The target is a VapC toxin family PIN domain ribonuclease from Candidatus Aerophobetes, possibly one domain of a longer protein.

Target sequence: MIFIDANIVMYAVGRPHRYKEACARIIVDISEGKIPTVTDCEILQEILYRYWYIRELEKGLQVFEDFQNLVPKIFPIGREDLIESAQILRENFPVSPRDALHVAVMRNNGVNSILSTDTHFDLIPRIQRKDPLTMSDESV

Starting binder sequence, the first baseline: QVDEDYDNEELFERAKEYISKRFGLKGKNVDFLARFLLAFVKSDNDDEEDDEDLFESFMSVVDRLIKQ

A model of the two together, with the target as the first chain:
Amino acid sequence: MIFIDANIVMYAVGRPHRYKEACARIIVDISEGKIPTVTDCEILQEILYRYWYIRELEKGLQVFEDFQNLVPKIFPIGREDLIESAQILRENFPVSPRDALHVAVMRNNGVNSILSTDTHFDLIPRIQRKDPLTMSDESV
Amino acid sequence: QVDEDYDNEELFERAKEYISKRFGLKGKNVDFLARFLLAFVKSDNDDEEDDEDLFESFMSVVDRLIKQ
């Protein structure tokens, strides 16, 4: 089980970027059942917010729908997740409150790996970040 | 009016048929891959307006990204 971060889908459908094709390959692999993935409801909210913010809501709603159908398990956010995220922030890792929440959801559900371009996850104990460039290279 | 101004629906159906016939895929995965890879192509060529040019790019991307 690997937790998928929003930046994977955002790069895949964003402007040309060195991550774009690698992220797209990962999403194709997920759709084919090759990578068992999970995510959480905060990721879905971020997708809606980002596309609304850049005035592309219709695209954002399509991406939201497709992404939630792609990922077979999407964890809700509960009070216990927020409590754990506050503890992670108290441990003074250089992560945002949003990223601390994703780590909390992962811990509370026994998920130890994350697909993400954000190298700040490398600084969190017991979390292994999978870089899209490395995974795309290994899938060849 | 539908066919005059809404080639996007026709483009999606063509995309689904290409993936289905080329890789023998059916159902929700074909729908997802068609939408996703068209979005990939459109965002990569953000000033592209010709549906035939988009479909040519789509076929190239599909052949590159969906492994057999």

The structures and effects described here are all computed expectations from a prediction model, not measurements, and real binding may differ.

## Candidate 1: L33→V + S43→P

L33→V + S43→P, both in the binder's helix 2, was predicted to diminish binding greatly, so the baseline stayed as it was. Binder L33 had rested on target V28; the shorter V33 made only slight contact with target S31. Binder S43 had used its side chain to hydrogen-bond the backbone of target V13 and G14, and had also bonded to target K20. P43 kept none of this, probably because proline has no hydroxyl to offer. New contacts from binder G24 and L25 to target S31 and E32 did not make up the difference.

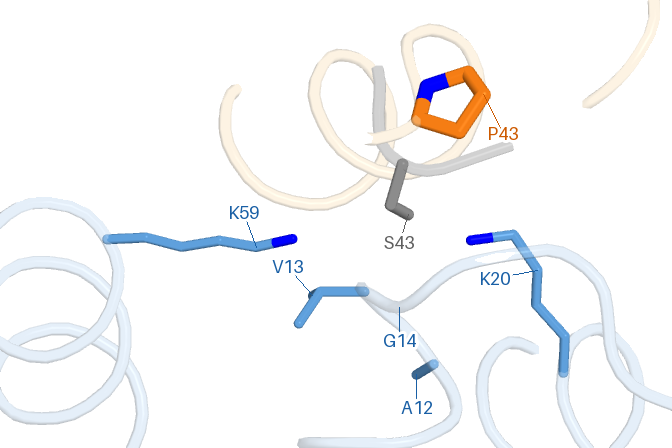
Close-up of S43→P near target V13, G14 and K20, with the old side chain in gray, the new one in orange and the target's residues in blue. Each close-up shows one of several predicted models, with close polar atoms joined by dashes; the text follows the consensus of the predictions, so the two can differ.

## Candidate 2: D3→N + D5→A + A39→M

D3→N + D5→A + A39→M was a better predicted binder and became the new baseline. Binder positions 3 and 5 lie in a loop and had no steady target contact before or after. Position 39, in helix 2, sat against target V13 both times. Methionine is larger than alanine and still nonpolar, so it may cover V13 more fully, but the three changes came together and the gain cannot be assigned to any one of them.

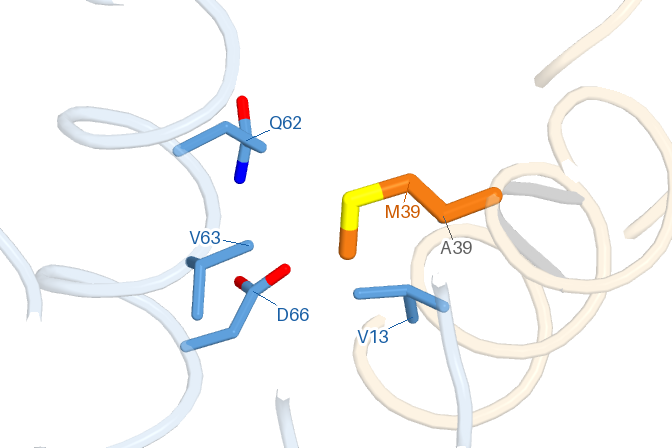
Close-up of A39→M beside target V13, Q62, V63 and D66.

## Candidate 3: N29→Q + R64→W

N29→Q + R64→W was a far poorer predicted binder than the baseline, which was kept. In helix 2, the change at position 29 looked favorable by itself: N29 had made only a slight contact with target S31, while Q29 hydrogen-bonded to that residue's backbone. In helix 3, R64 had formed a salt bridge with target E21, despite sitting close to the like-charged target R25. W64 still lay against E21, but tryptophan carries no charge to pair with it, which may be the larger loss. Binder L65 also let go of E21.

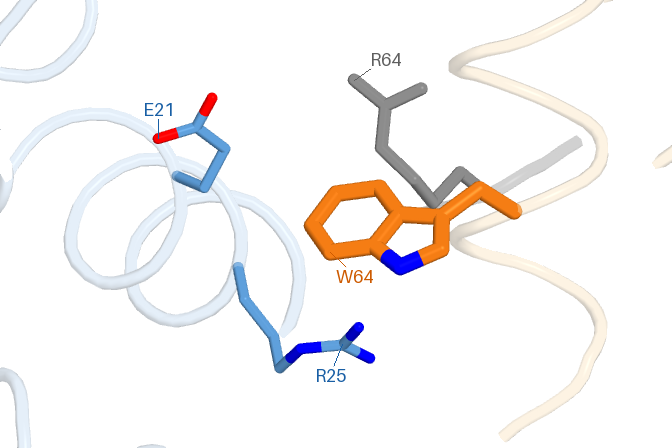
Close-up of R64→W beside target E21 and R25.

## Candidate 4: M39→D + R64→Q

M39→D + R64→Q was predicted to diminish binding greatly, and the baseline was unchanged. The model could not place this candidate reliably, so its new contacts cannot be read. In the baseline, binder M39 covered target V13 and binder R64 held its salt bridge to target E21. Aspartate would put a negative charge beside a nonpolar valine, and glutamine has no charge to offer E21; either could plausibly have hurt.

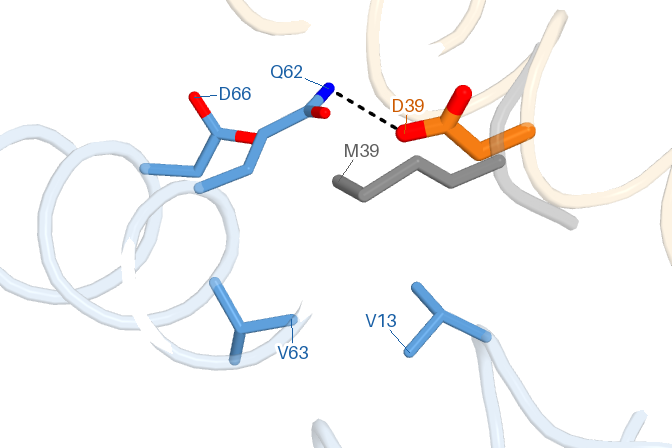
Close-up of M39→D near target V13, Q62, V63 and D66.

## Candidate 5: F32→L + F36→H

F32→L + F36→H turned out a far poorer predicted binder, leaving the baseline in place. Both residues sit in helix 2. Binder F32 had touched target I27, S31, D66 and L70; L32 reached only N69 and L70. Binder F36 had filled a nonpolar patch of target A12, V13, A24 and I27, of which H36 kept only I27. Both replacements are smaller than phenylalanine, and histidine is also more polar, which probably suits that patch badly. Small gains by binder L33 and L65 did not compensate.

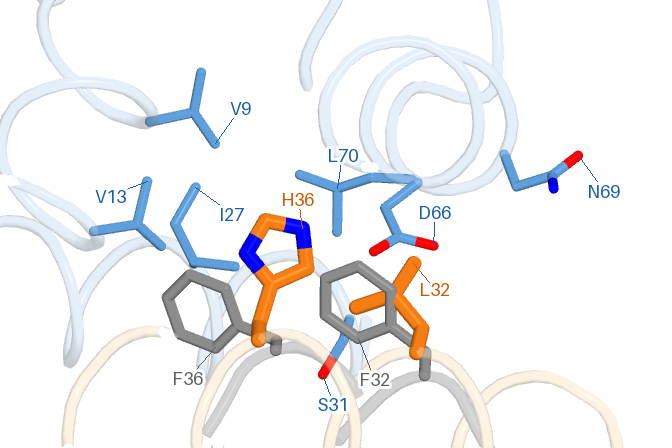
Close-up of F32→L and F36→H among target V13, I27, S31, D66, N69 and L70.

## Candidate 6: L25→V + F36→I

L25→V + F36→I was predicted to boost binding, and it became the new baseline. Binder I36 touched fewer target residues than F36 had, keeping I27 and adding D66. The loop before helix 2 moved the other way: V25 now rested on target S31, F23 on V28 and E32, and the backbone of G24 hydrogen-bonded to E32. Binder F32 gave up I27 and S31, and S43 no longer lay against V13, though it kept its hydrogen bonds. The new loop contacts may outweigh those losses, but the two changes were not separated.

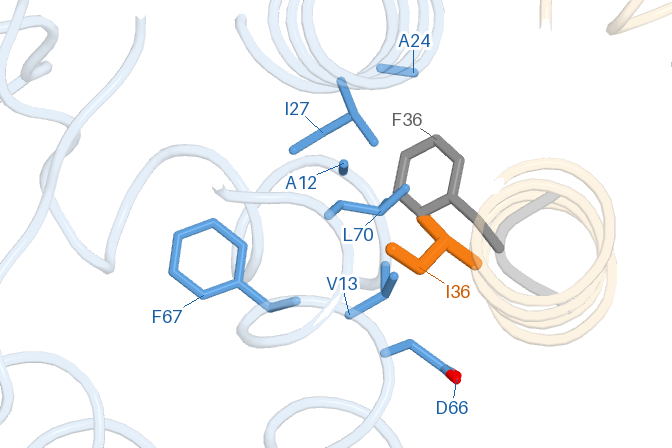
Close-up of F36→I among target A12, V13, A24, I27 and D66.

## Candidate 7: A5→H + F23→K

A5→H + F23→K was a poorer predicted binder, so the baseline held. Position 5 again had no steady contact with either residue. Binder F23, in the loop before helix 2, had lain against target V28 and E32; K23 touched neither steadily, although its charge is opposite to that of E32. Losing a nonpolar side chain next to V28 is a likely cause. The neighboring loop contacts, from G24 to E32 and from V25 to S31, disappeared too, while binder F32 regained I27 and S31.

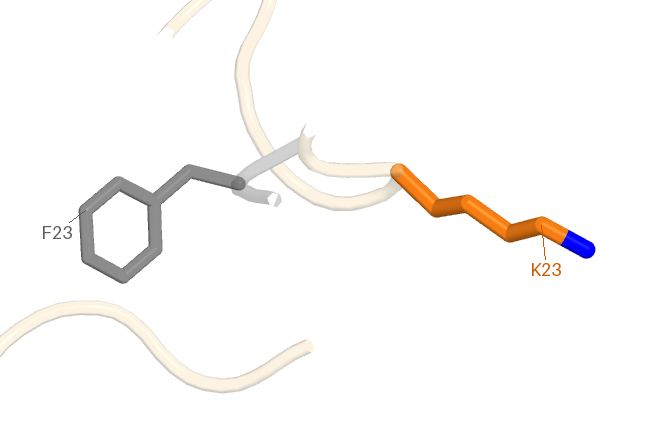
Close-up of F23→K, with the old binder laid onto the new pose and no target residue near enough to be drawn.

## Candidate 8: F23→R + L65→V

F23→R + L65→V was also predicted to diminish binding, and the baseline remained. Binder R23 lost the contacts with target V28 and E32, and the loop contacts of G24 and V25 went with them, just as they had with lysine. In helix 3, L65 had rested on target A24 and R25, whereas V65 shifted to E21 and V28. Arginine, like lysine, is charged and seems a poor stand-in for an aromatic ring here, though the change at position 65 may have contributed.

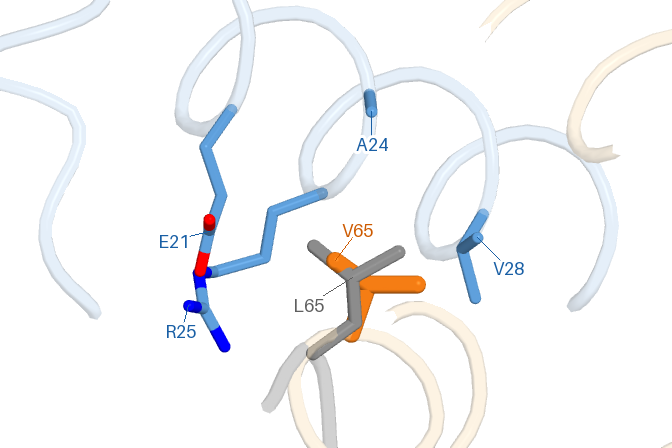
Close-up of L65→V near target E21, A24, R25 and V28.

## Candidate 9: L33→A + S43→N

L33→A + S43→N was a far poorer predicted binder, and the baseline was retained. By now binder L33 lay against target I27, V28 and S31; A33 had only a slight contact with S31, most likely because its side chain is so small. Binder N43 kept a hydrogen bond to the backbone of target V13 but lost those to G14 and K20. Asparagine is polar too, so polarity alone did not preserve the serine's contacts. Binder L37 and L65 picked up V28 and E21, without rescuing the result.

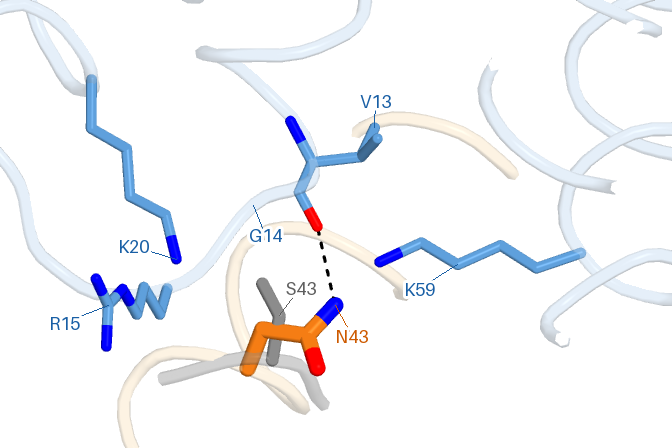
Close-up of S43→N near target V13, G14 and K20.

## Candidate 10: I36→T + L65→I

I36→T + L65→I was predicted to weaken binding greatly, so the baseline did not change. In helix 3, I65 looked no worse by its contacts: it touched target E21, A24 and R25, and its backbone hydrogen-bonded to R25. In helix 2, I36 had rested on target I27 and D66, while T36 only grazed V13 and I27. Threonine is more polar than isoleucine, which may suit this nonpolar spot less well. Contacts from the loop at binder F23, G24 and V25 were lost as well.

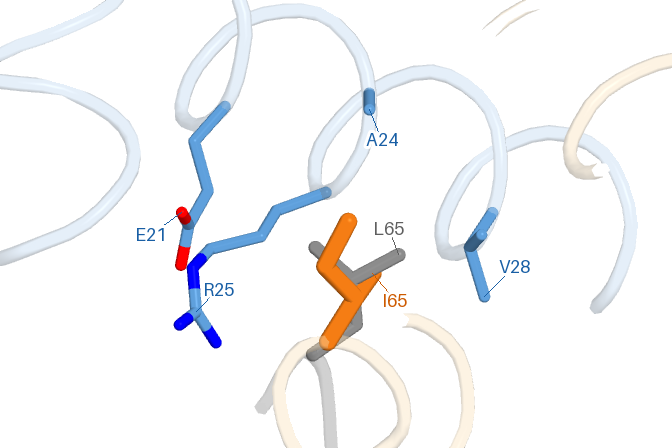
Close-up of L65→I near target E21, A24, R25 and V28.

## Candidate 11: F32→H + I36→Y + L65→D

F32→H + I36→Y + L65→D was a far poorer predicted binder, and the baseline stood. No trustworthy placement emerged, so only the old contacts can be described: binder F32 on target D66, N69 and L70, I36 on I27 and D66, and L65 on A24 and R25. All three changes brought in more polar side chains, a plausible common problem, but their separate effects are unknown.

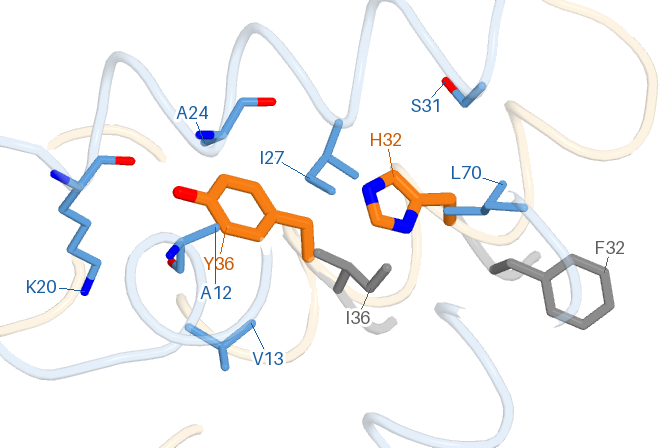
Close-up of F32→H and I36→Y, with the variant laid onto the earlier design's pose, near target V13, A24, I27, S31 and L70.

## Candidate 12: E4→D + L33→F

E4→D + L33→F was predicted to diminish binding greatly, leaving the baseline unchanged. Binder E4, in a loop, had made only a faint contact with target E58. Binder L33 had been in close contact with target I27, V28 and S31. The new pose was too uncertain to interpret. Phenylalanine is nonpolar like leucine but bulkier, so it may not have fitted in the same space.

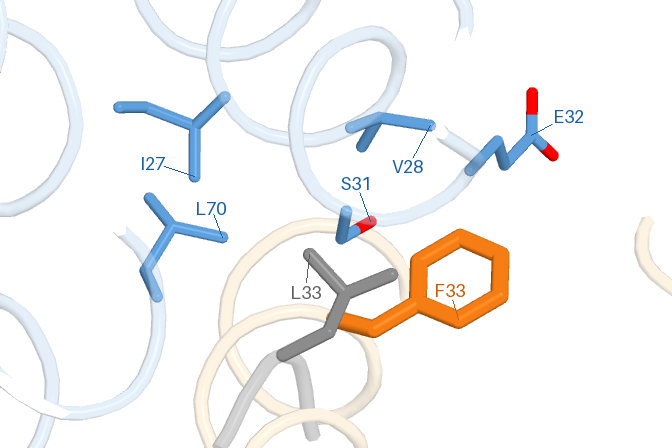
Close-up of L33→F near target I27, V28, S31, E32 and L70.

## Candidate 13: F40→L + L65→M

F40→L + L65→M was a far poorer predicted binder, and the baseline was kept. Binder F40, in helix 2, had touched target A12, K20, E21 and A24; L40 held only K20 and E21. M65 kept R25 but lost A24. The whole pose shifted, costing the hydrogen bonds from binder G24 to E32 and from N29 to the backbone of S31. The smaller, non-aromatic leucine probably filled less of the space at position 40, though the shift blurs cause and effect.

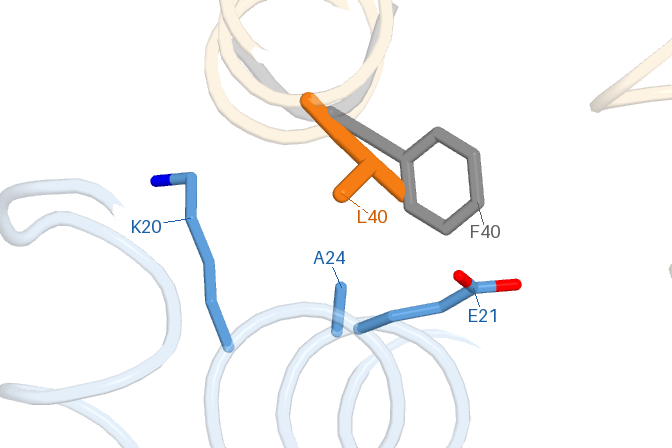
Close-up of F40→L near target K20, E21 and A24, with the old binder laid onto the new pose.

## Candidate 14: F32→A + L33→K + I36→P

F32→A + L33→K + I36→P was predicted to diminish binding greatly, so the baseline carried on. All three positions belong to helix 2 and had supplied contacts to target I27, V28, S31, D66, N69 and L70. The model gave no dependable pose for the replacements. Proline commonly disrupts helices, which could have added to the loss of nonpolar surface, but the changes cannot be told apart.

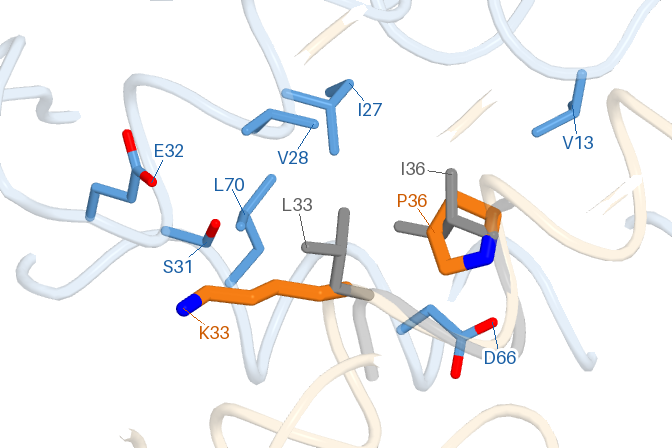
Close-up of L33→K and I36→P near target I27, V28, S31, E32 and D66.

## Candidate 15: D46→P + I66→A

D46→P + I66→A was a better predicted binder and became the new baseline. Neither original residue had a steady target contact. P46, in a loop, still had none, and A66, in helix 3, made just a slight one with target R25. Elsewhere, binder Q68 gained a hydrogen bond to target E21. These contacts explain little of the improvement, and which change mattered is unknown.

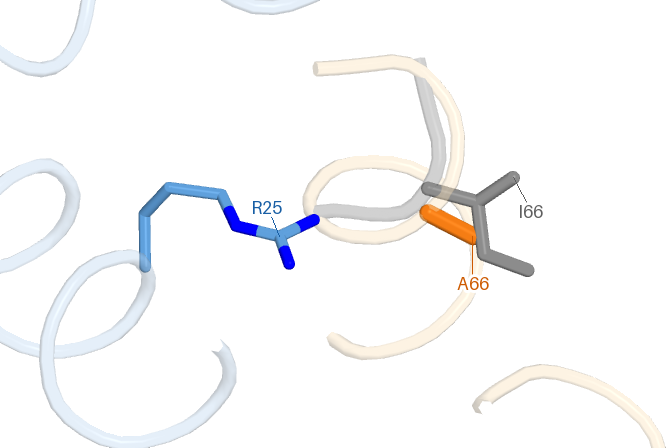
Close-up of I66→A beside target R25.

## Candidate 16: F23→L + N29→L + F32→A

F23→L + N29→L + F32→A was a poorer predicted binder than the baseline, which stayed. L23 kept the contacts with target V28 and E32. L29 still touched L70 but lost the hydrogen bond to the backbone of S31, as a nonpolar side chain must. A32 held D66 and L70 but not N69. Binder Q68 also lost its contacts with E21 and R25.

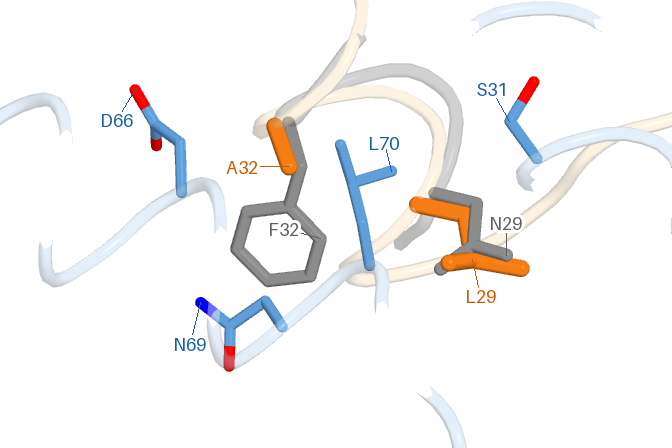
Close-up of N29→L and F32→A near target S31, D66, N69 and L70.

## The final design

The best design was the baseline set by candidate 15, a far better predicted binder than the start. It carries D3→N, D5→A, L25→V, F36→I, A39→M, D46→P and I66→A.

Final binder sequence: QVNEAYDNEELFERAKEYISKRFGVKGKNVDFLARILLMFVKSDNPDEEDDEDLFESFMSVVDRLAKQ

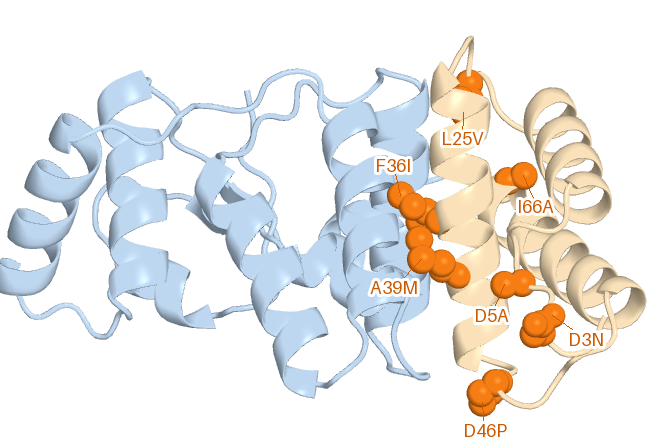
The whole final complex, with the target in pale blue, the binder in pale orange and the side chains that differ from the start shown as orange spheres.

## What this target wants from a binder

The predictions favor a nonpolar face on helix 2, ringed by well-placed polar contacts. Every change was tested alongside others, so these lessons are tendencies, not isolated effects.

At the center, position 33 favors leucine against target I27, V28 and S31: valine, alanine, phenylalanine and lysine all appeared in poorer candidates. Position 36 favors isoleucine, which arrived in a better one; histidine, threonine, tyrosine and proline did not. Phenylalanine is favored at position 32, near D66, N69 and L70, and at position 40, near A12, K20, E21 and A24. Methionine suits position 39 beside V13, where aspartate fared badly.

In the loop, position 23 favors an aromatic residue over lysine or arginine. Leucine kept its contacts there, but its own effect is unresolved. In helix 3, leucine remains the safest choice at position 65, since no replacement came with a gain.

Around the edge, serine at position 43 is worth keeping for its hydrogen bonds to V13, G14 and K20, and arginine at position 64 for its salt bridge to E21. R35 and D44 form salt bridges with target D66 and K20, but neither was varied. A polar side chain at position 29 can reach the backbone of S31.

What the predictions advise against is placing charge or proline in the nonpolar face, trimming its large side chains without a replacement contact, and giving up the polar pairs at its edge. Changes away from the interface can still accompany gains, for reasons the contacts do not show.